# Shaping an antibody against Peroxisomal protein 2

The target was Peroxisomal protein 2 from Schizosaccharomyces pombe: MTHNTMLQRFNGLLEPTHLYIVSVVAYSACNRPDKISGIAKEAMEHVGPSIYPKLREALVKSSPLVGFPRTINSLREMTTNIPPPFPDEFARAADADIDTGKRGKIYFEKTYGKVTQRVLRSMQSSSLDLANIALDYAYGKVLSFNEVVSPLETSLMIIAALVPQDVNPQLRGHLKGALNHGATKEQVMSARNIALEISKECGIQFKGDIETL

The starting binder was an antibody Fv: VH: EVQLVQSGAEVKKPGSSVKVSCKASGGTFSSYAISWVRQAPGQGLEWMGVIIPIFGTADYAQKFQGRVTITADESTSTAYMELSSLRSEDTAVYYCARDLWGEYDAFDIWGQGTLVTVSS VL: NFMLTQPHSVSESPGKTVTISCTRSSGSIDSNYVQWYQQRPGSAPTTVIYEDNQRPSGVPDRFSGSIDSSSNSASLTISGLKTEDEADYYCQSYDSSNYHVVFGGGTKLTVL

The site spanned two largely helical stretches of the target, Y112 to S126 and D166 to K176, plus a loop around K207. Below, binder residues carry a VH or VL label, target residues have none, and numbering runs sequentially along each chain. All structures and effects on binding were computed, not measured.

## 1. VH D59N, G102F, E103G and Y104E

The first variant changed one CDR-H2 residue and three in CDR-H3. Their original contacts were unknown, since the starting antibody could not be placed reliably. The complex was predicted to form far more readily, and this became the working design.

VH F102 rested against Y112, V119 and P169, while VH G103 grazed R172 and K176; the other two made no lasting contact. Covering a hydrophobic patch plausibly helped, though no substitution was tested alone.

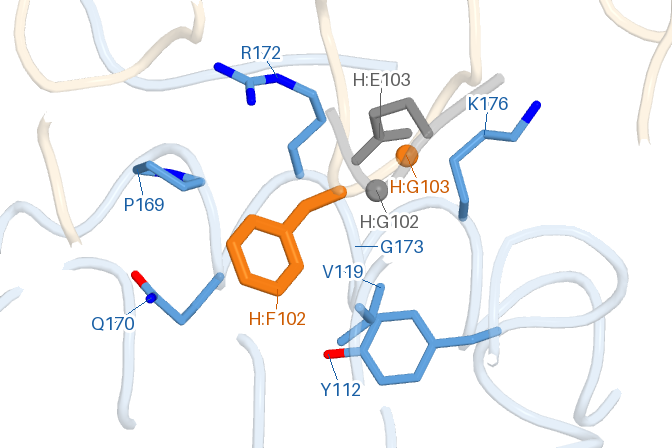
VH G102F and E103G near Y112, V119, P169 and R172, with old side chains gray, new ones orange and target residues blue. Each close-up shows one of several predicted models, with close polar atoms joined by dashes; a bond that most other predictions lack is treated as absent in the text.

## 2. VH F55Q with VL D52W and S96H

VH F55 had brushed S122 and S126, VL D52 had a salt bridge to K114, and VL S96 met Q117 and made a backbone hydrogen bond to R121. Together, the substitutions appeared to disfavor predicted binding strongly and were dropped.

No reliable pose remained. Losing the K114 charge pair or crowding Q117 could have been responsible.

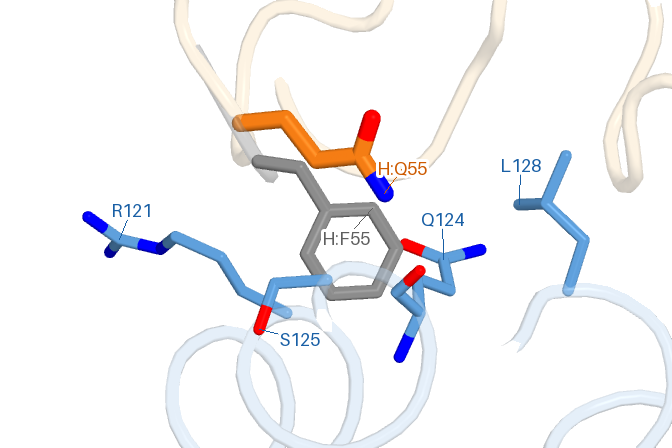
VH F55Q near R121, Q124 and S125, with the previous binder overlaid on the variant's pose.

## 3. VL D30A, S31D, Y99E, H100E and V101W

VL D30 had a backbone hydrogen bond to K114, which VL S31 skimmed. VL Y99 lay against R121 and bonded to its backbone; the other two lacked steady contacts. The computed call was favorable, and all five were kept.

VL E99 formed a salt bridge with R121, VL W101 packed against R118, and the K114 contacts persisted. These gains at the arginines may have outweighed three lost CDR-H3 contacts.

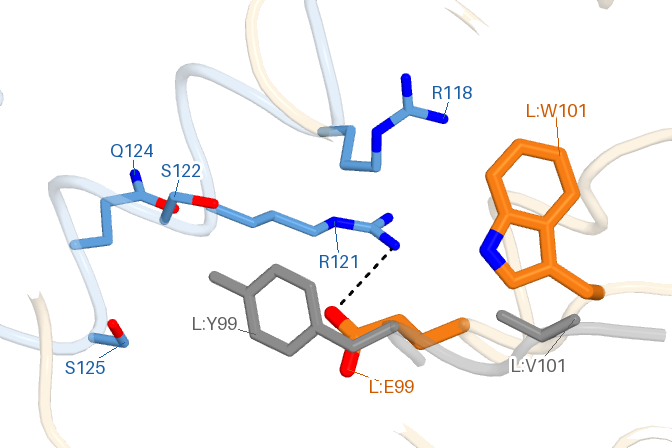
VL Y99E and V101W beside R118 and R121.

## 4. VL S97W

VL S97 had only grazed R121. The substitution was about neutral for predicted affinity and was not kept.

Tryptophan also just grazed R121, suggesting that its extra surface found little to cover.

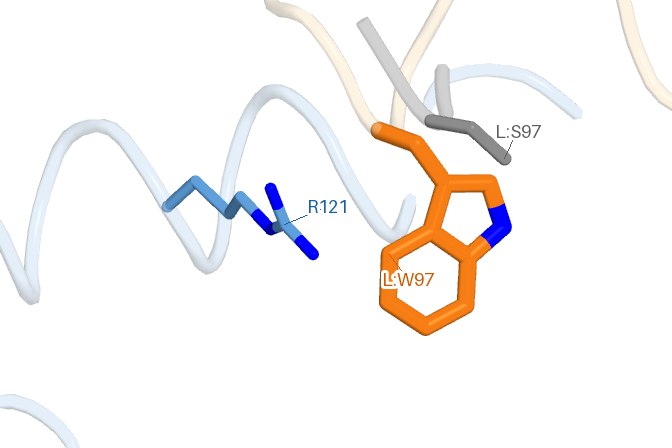
VL S97W beside R121.

## 5. VH F55N with VL D31W

VH F55 had packed against S122, and VL D31 lightly touched K114. The complex was expected to form about as readily, so the working design stood.

VH N55 skimmed S122, S125 and S126, and VL W31 stayed at the fringe of K114. Both positions seemed peripheral.

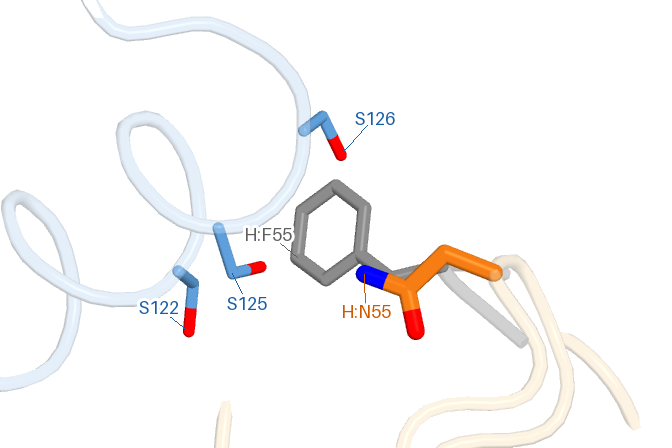
VH F55N near S122, S125 and S126.

## 6. VH N59D with VL E99H

VH N59 had no steady partner, while VL E99 held its salt bridge to R121. In the model, the pair appeared to favor binding and was carried forward.

VH D59 took over the salt bridge, and VL H99 packed against R121 and hydrogen-bonded to it. Engaging that arginine from both chains was the likely advantage.

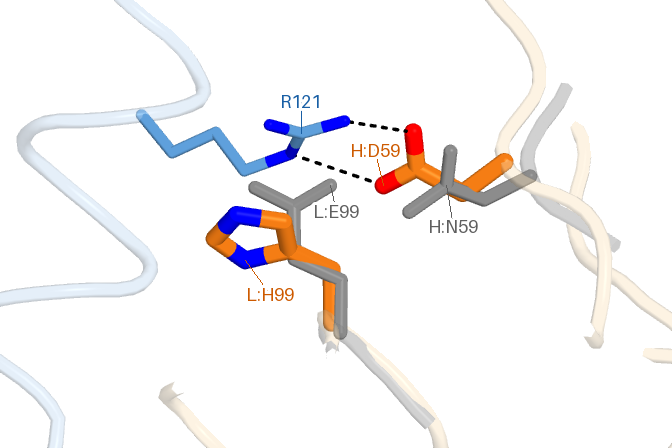
VL E99H and VH N59D around R121.

## 7. VH D59N with VL S96Y

VH D59 had paired with R121, and VL S96 just reached Q117. The predicted effect was strongly unfavorable, and both substitutions were discarded.

The antibody could no longer be placed with confidence. Earlier working designs had tolerated VH N59, so suspicion fell on the bulky VL Y96.

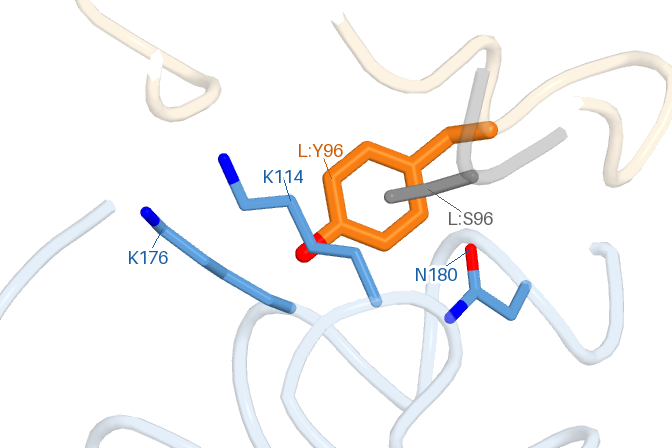
VL S96Y with K114, K176 and N180, the previous binder superimposed on the variant's pose.

## 8. VH S31L, I52T and F102V with VL A30W

VH S31 had contacted P169 and R172, VH I52 brushed S122, and VH F102 covered V119, P169 and Q170. VL A30 had a backbone hydrogen bond to K114. The substitutions sharply reduced predicted affinity and were rejected.

The pose became uncertain. Valine may have been too short for the hydrophobic patch, though any of the four could have contributed.

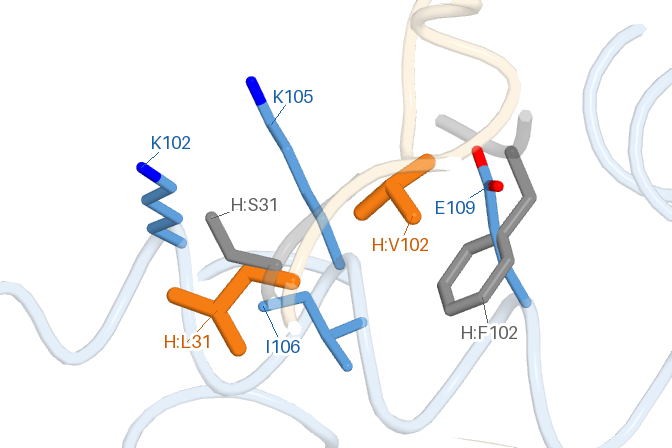
VH F102V and S31L with target K102, K105, I106 and E109, the previous binder overlaid on the variant's pose.

## 9. VH S31V, F102V and G103Q with VL D31Q and S96H

VH S31 and F102 had flanked P169, while VH G103 skimmed V115, R172, G173 and K176. VL D31 and S96 grazed K114 and Q117, respectively. The complex was predicted to form far less readily, leaving the working design unchanged.

No dependable pose emerged. Shrinking VH F102 and enlarging VL S96 were both repeat suspects, but their effects could not be separated.

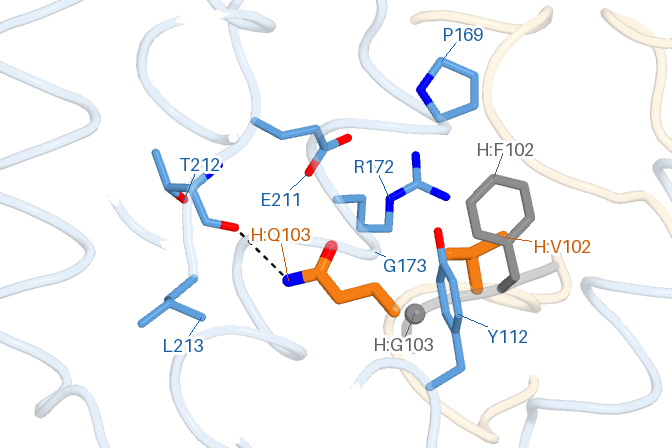
VH F102V and G103Q with Y112, P169, R172 and G173.

## 10. VH S31D, T57A, D59N, A106Y and I109Y

VH S31 had touched P169 and R172, VH T57 brushed S125, and VH D59 paired with R121. The other two had no steady contacts. The set appeared to favor modelled binding slightly and was adopted.

VH D31 kept the serine's contacts and added packing and a hydrogen bond with N168, perhaps offsetting the lost R121 salt bridge. Neither tyrosine engaged the target consistently.

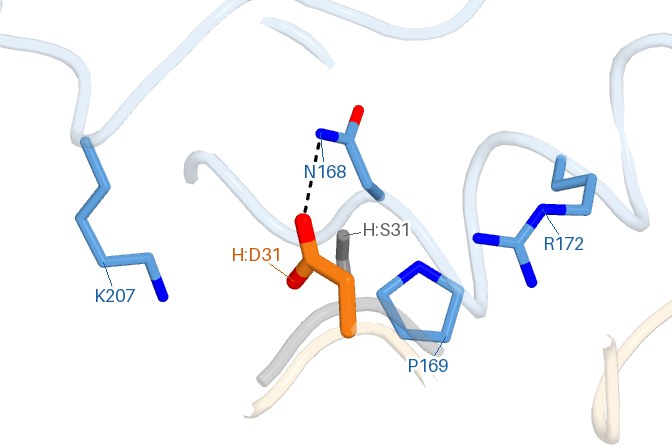
VH S31D among N168, P169 and R172.

## 11. VH T28R, A57T and G103S

VH T28 had leaned on K207, VH A57 lacked a partner, and VH G103 grazed V115, V119 and G173. The substitutions were roughly neutral for predicted affinity and were set aside.

VH R28 gained a salt bridge to D166, VH T57 brushed S125, and VH S103 engaged R172 and K176. Losses elsewhere, including VH F102 against Y112, may have cancelled these gains.

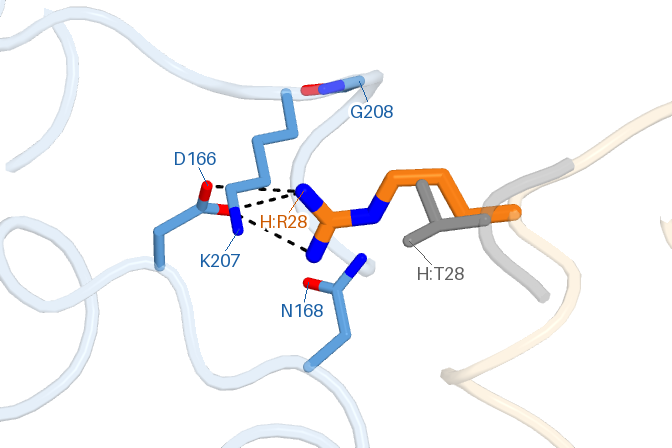
VH T28R near D166, K207 and G208.

## 12. VH D31Y and Y32Q

VH D31 had contacted N168, P169 and R172, and VH Y32 lay against R172. The complex was expected to form less readily, so neither substitution stayed.

VH Y31 retained only P169, and VH Q32 held nothing steadily. Giving up hydrogen bonds and aromatic packing probably explained the decline.

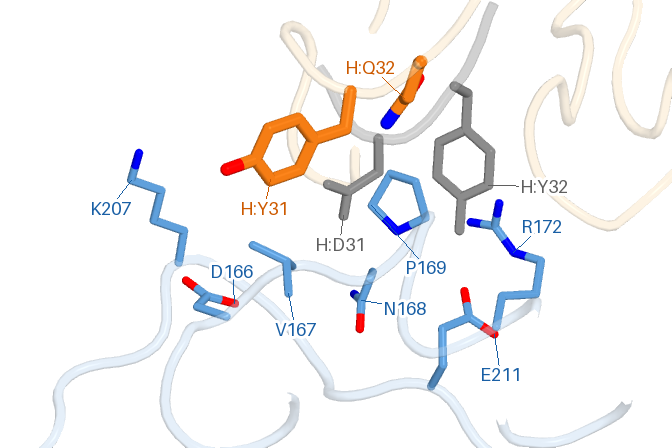
VH D31Y and Y32Q near N168, P169 and R172.

## 13. VH T28G and F55L

VH T28 had rested on K207, while VH F55 skimmed S122, S125 and S126. The pair appeared to disfavor computed binding and was dropped.

VH G28 lost K207, whereas VH L55 still brushed two serines. Glycine, which lacks a side chain and can loosen a loop, seemed the likelier cause.

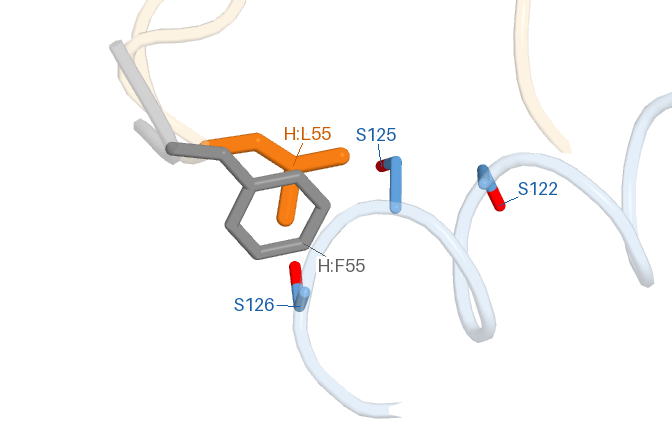
VH F55L beside S122, S125 and S126.

## 14. VH A57T and N59Y

VH A57 had made no lasting contact, and VH N59 only grazed R121. The computed verdict was slightly favorable, and both entered the working design.

VH Y59 packed against R121 and S125 and hydrogen-bonded to the latter, which VH T57 also brushed. Tyrosine's longer reach may have supplied the small gain.

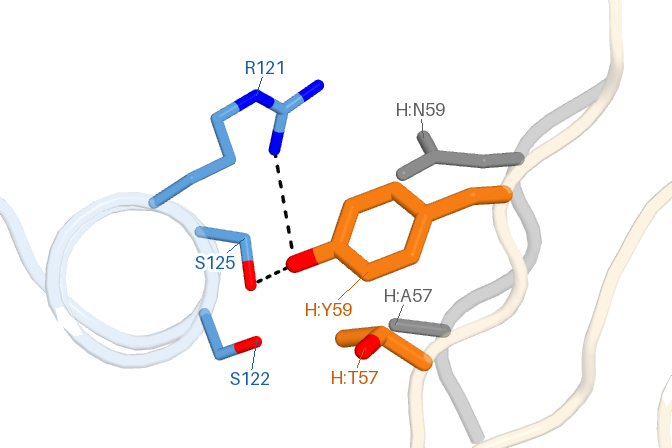
VH N59Y and A57T near R121, S122 and S125.

## 15. VH T28K, Y59N and E104Y

VH T28 had touched K207, and VH Y59 held R121 and S125. VH E104 had a salt bridge to K176, packing with R172 and a backbone hydrogen bond to R118. The substitutions enhanced predicted affinity and were kept.

VH K28 paired with D166 while retaining K207. VH Y104 lay against R172 and K176, and VH G103 gained a backbone hydrogen bond to K176. Together these apparently outweighed the weaker contact of VH N59, which just grazed R121.

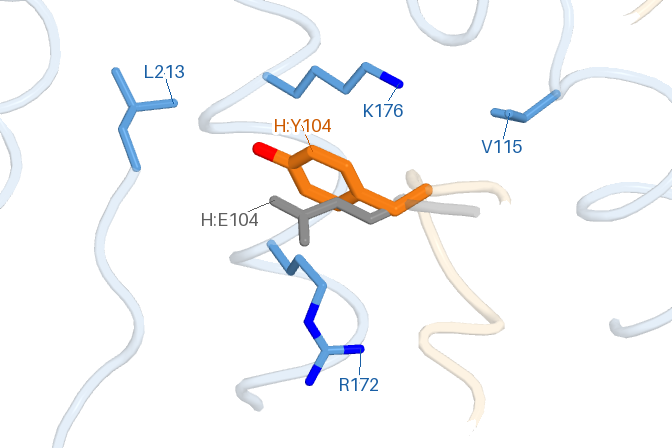
VH E104Y with V115, R172, K176 and L213.

## What the target wants

Variant 15 was the best design overall, with a confidently modelled interface and far better predicted binding than the start: VH: EVQLVQSGAEVKKPGSSVKVSCKASGGKFSDYAISWVRQAPGQGLEWMGVIIPIFGTANYAQKFQGRVTITADESTSTAYMELSSLRSEDTAVYYCARDLWFGYDYFDYWGQGTLVTVSS VL: NFMLTQPHSVSESPGKTVTISCTRSSGSIADNYVQWYQQRPGSAPTTVIYEDNQRPSGVPDRFSGSIDSSSNSASLTISGLKTEDEADYYCQSYDSSNHEWVFGGGTKLTVL

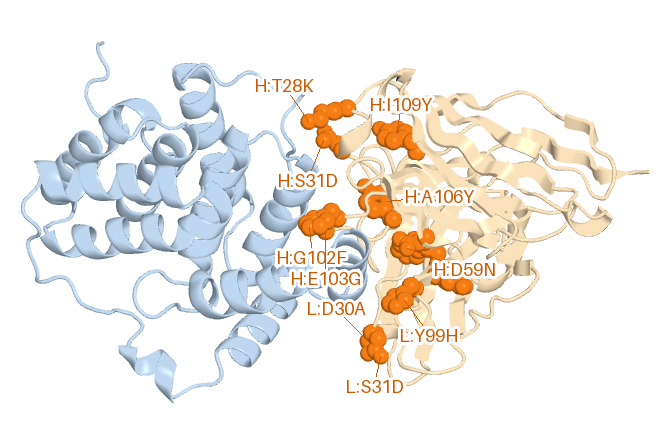
The final complex, with the target pale blue, the binder pale orange and side chains that differ from the start as orange spheres.

The predictions favored an aromatic CDR-H3 at the center: VH W101 on S122 and P169, VH F102 on V119, P169 and Q170, and VH Y104 along R172 and K176, with a small residue at VH 103.

Around that core, they favored complementary charges. VH D99 and D105 paired with R118, VL E51 with K176, VL D52 with K114, and VH K28 with D166. Rings also suited the arginines, with VL Y94 and W101 on R118, VL H99 on R121, and VH Y32 on R172. VH D31 added a hydrogen bond to N168.

The predictions argued against enlarging VL S96, shrinking VH F102, replacing VL D52 or the VH D31 and Y32 pair, and putting glycine at VH 28, although each warning came from combined substitutions. Extra bulk at the rim, as at VL 97, brought no predicted benefit.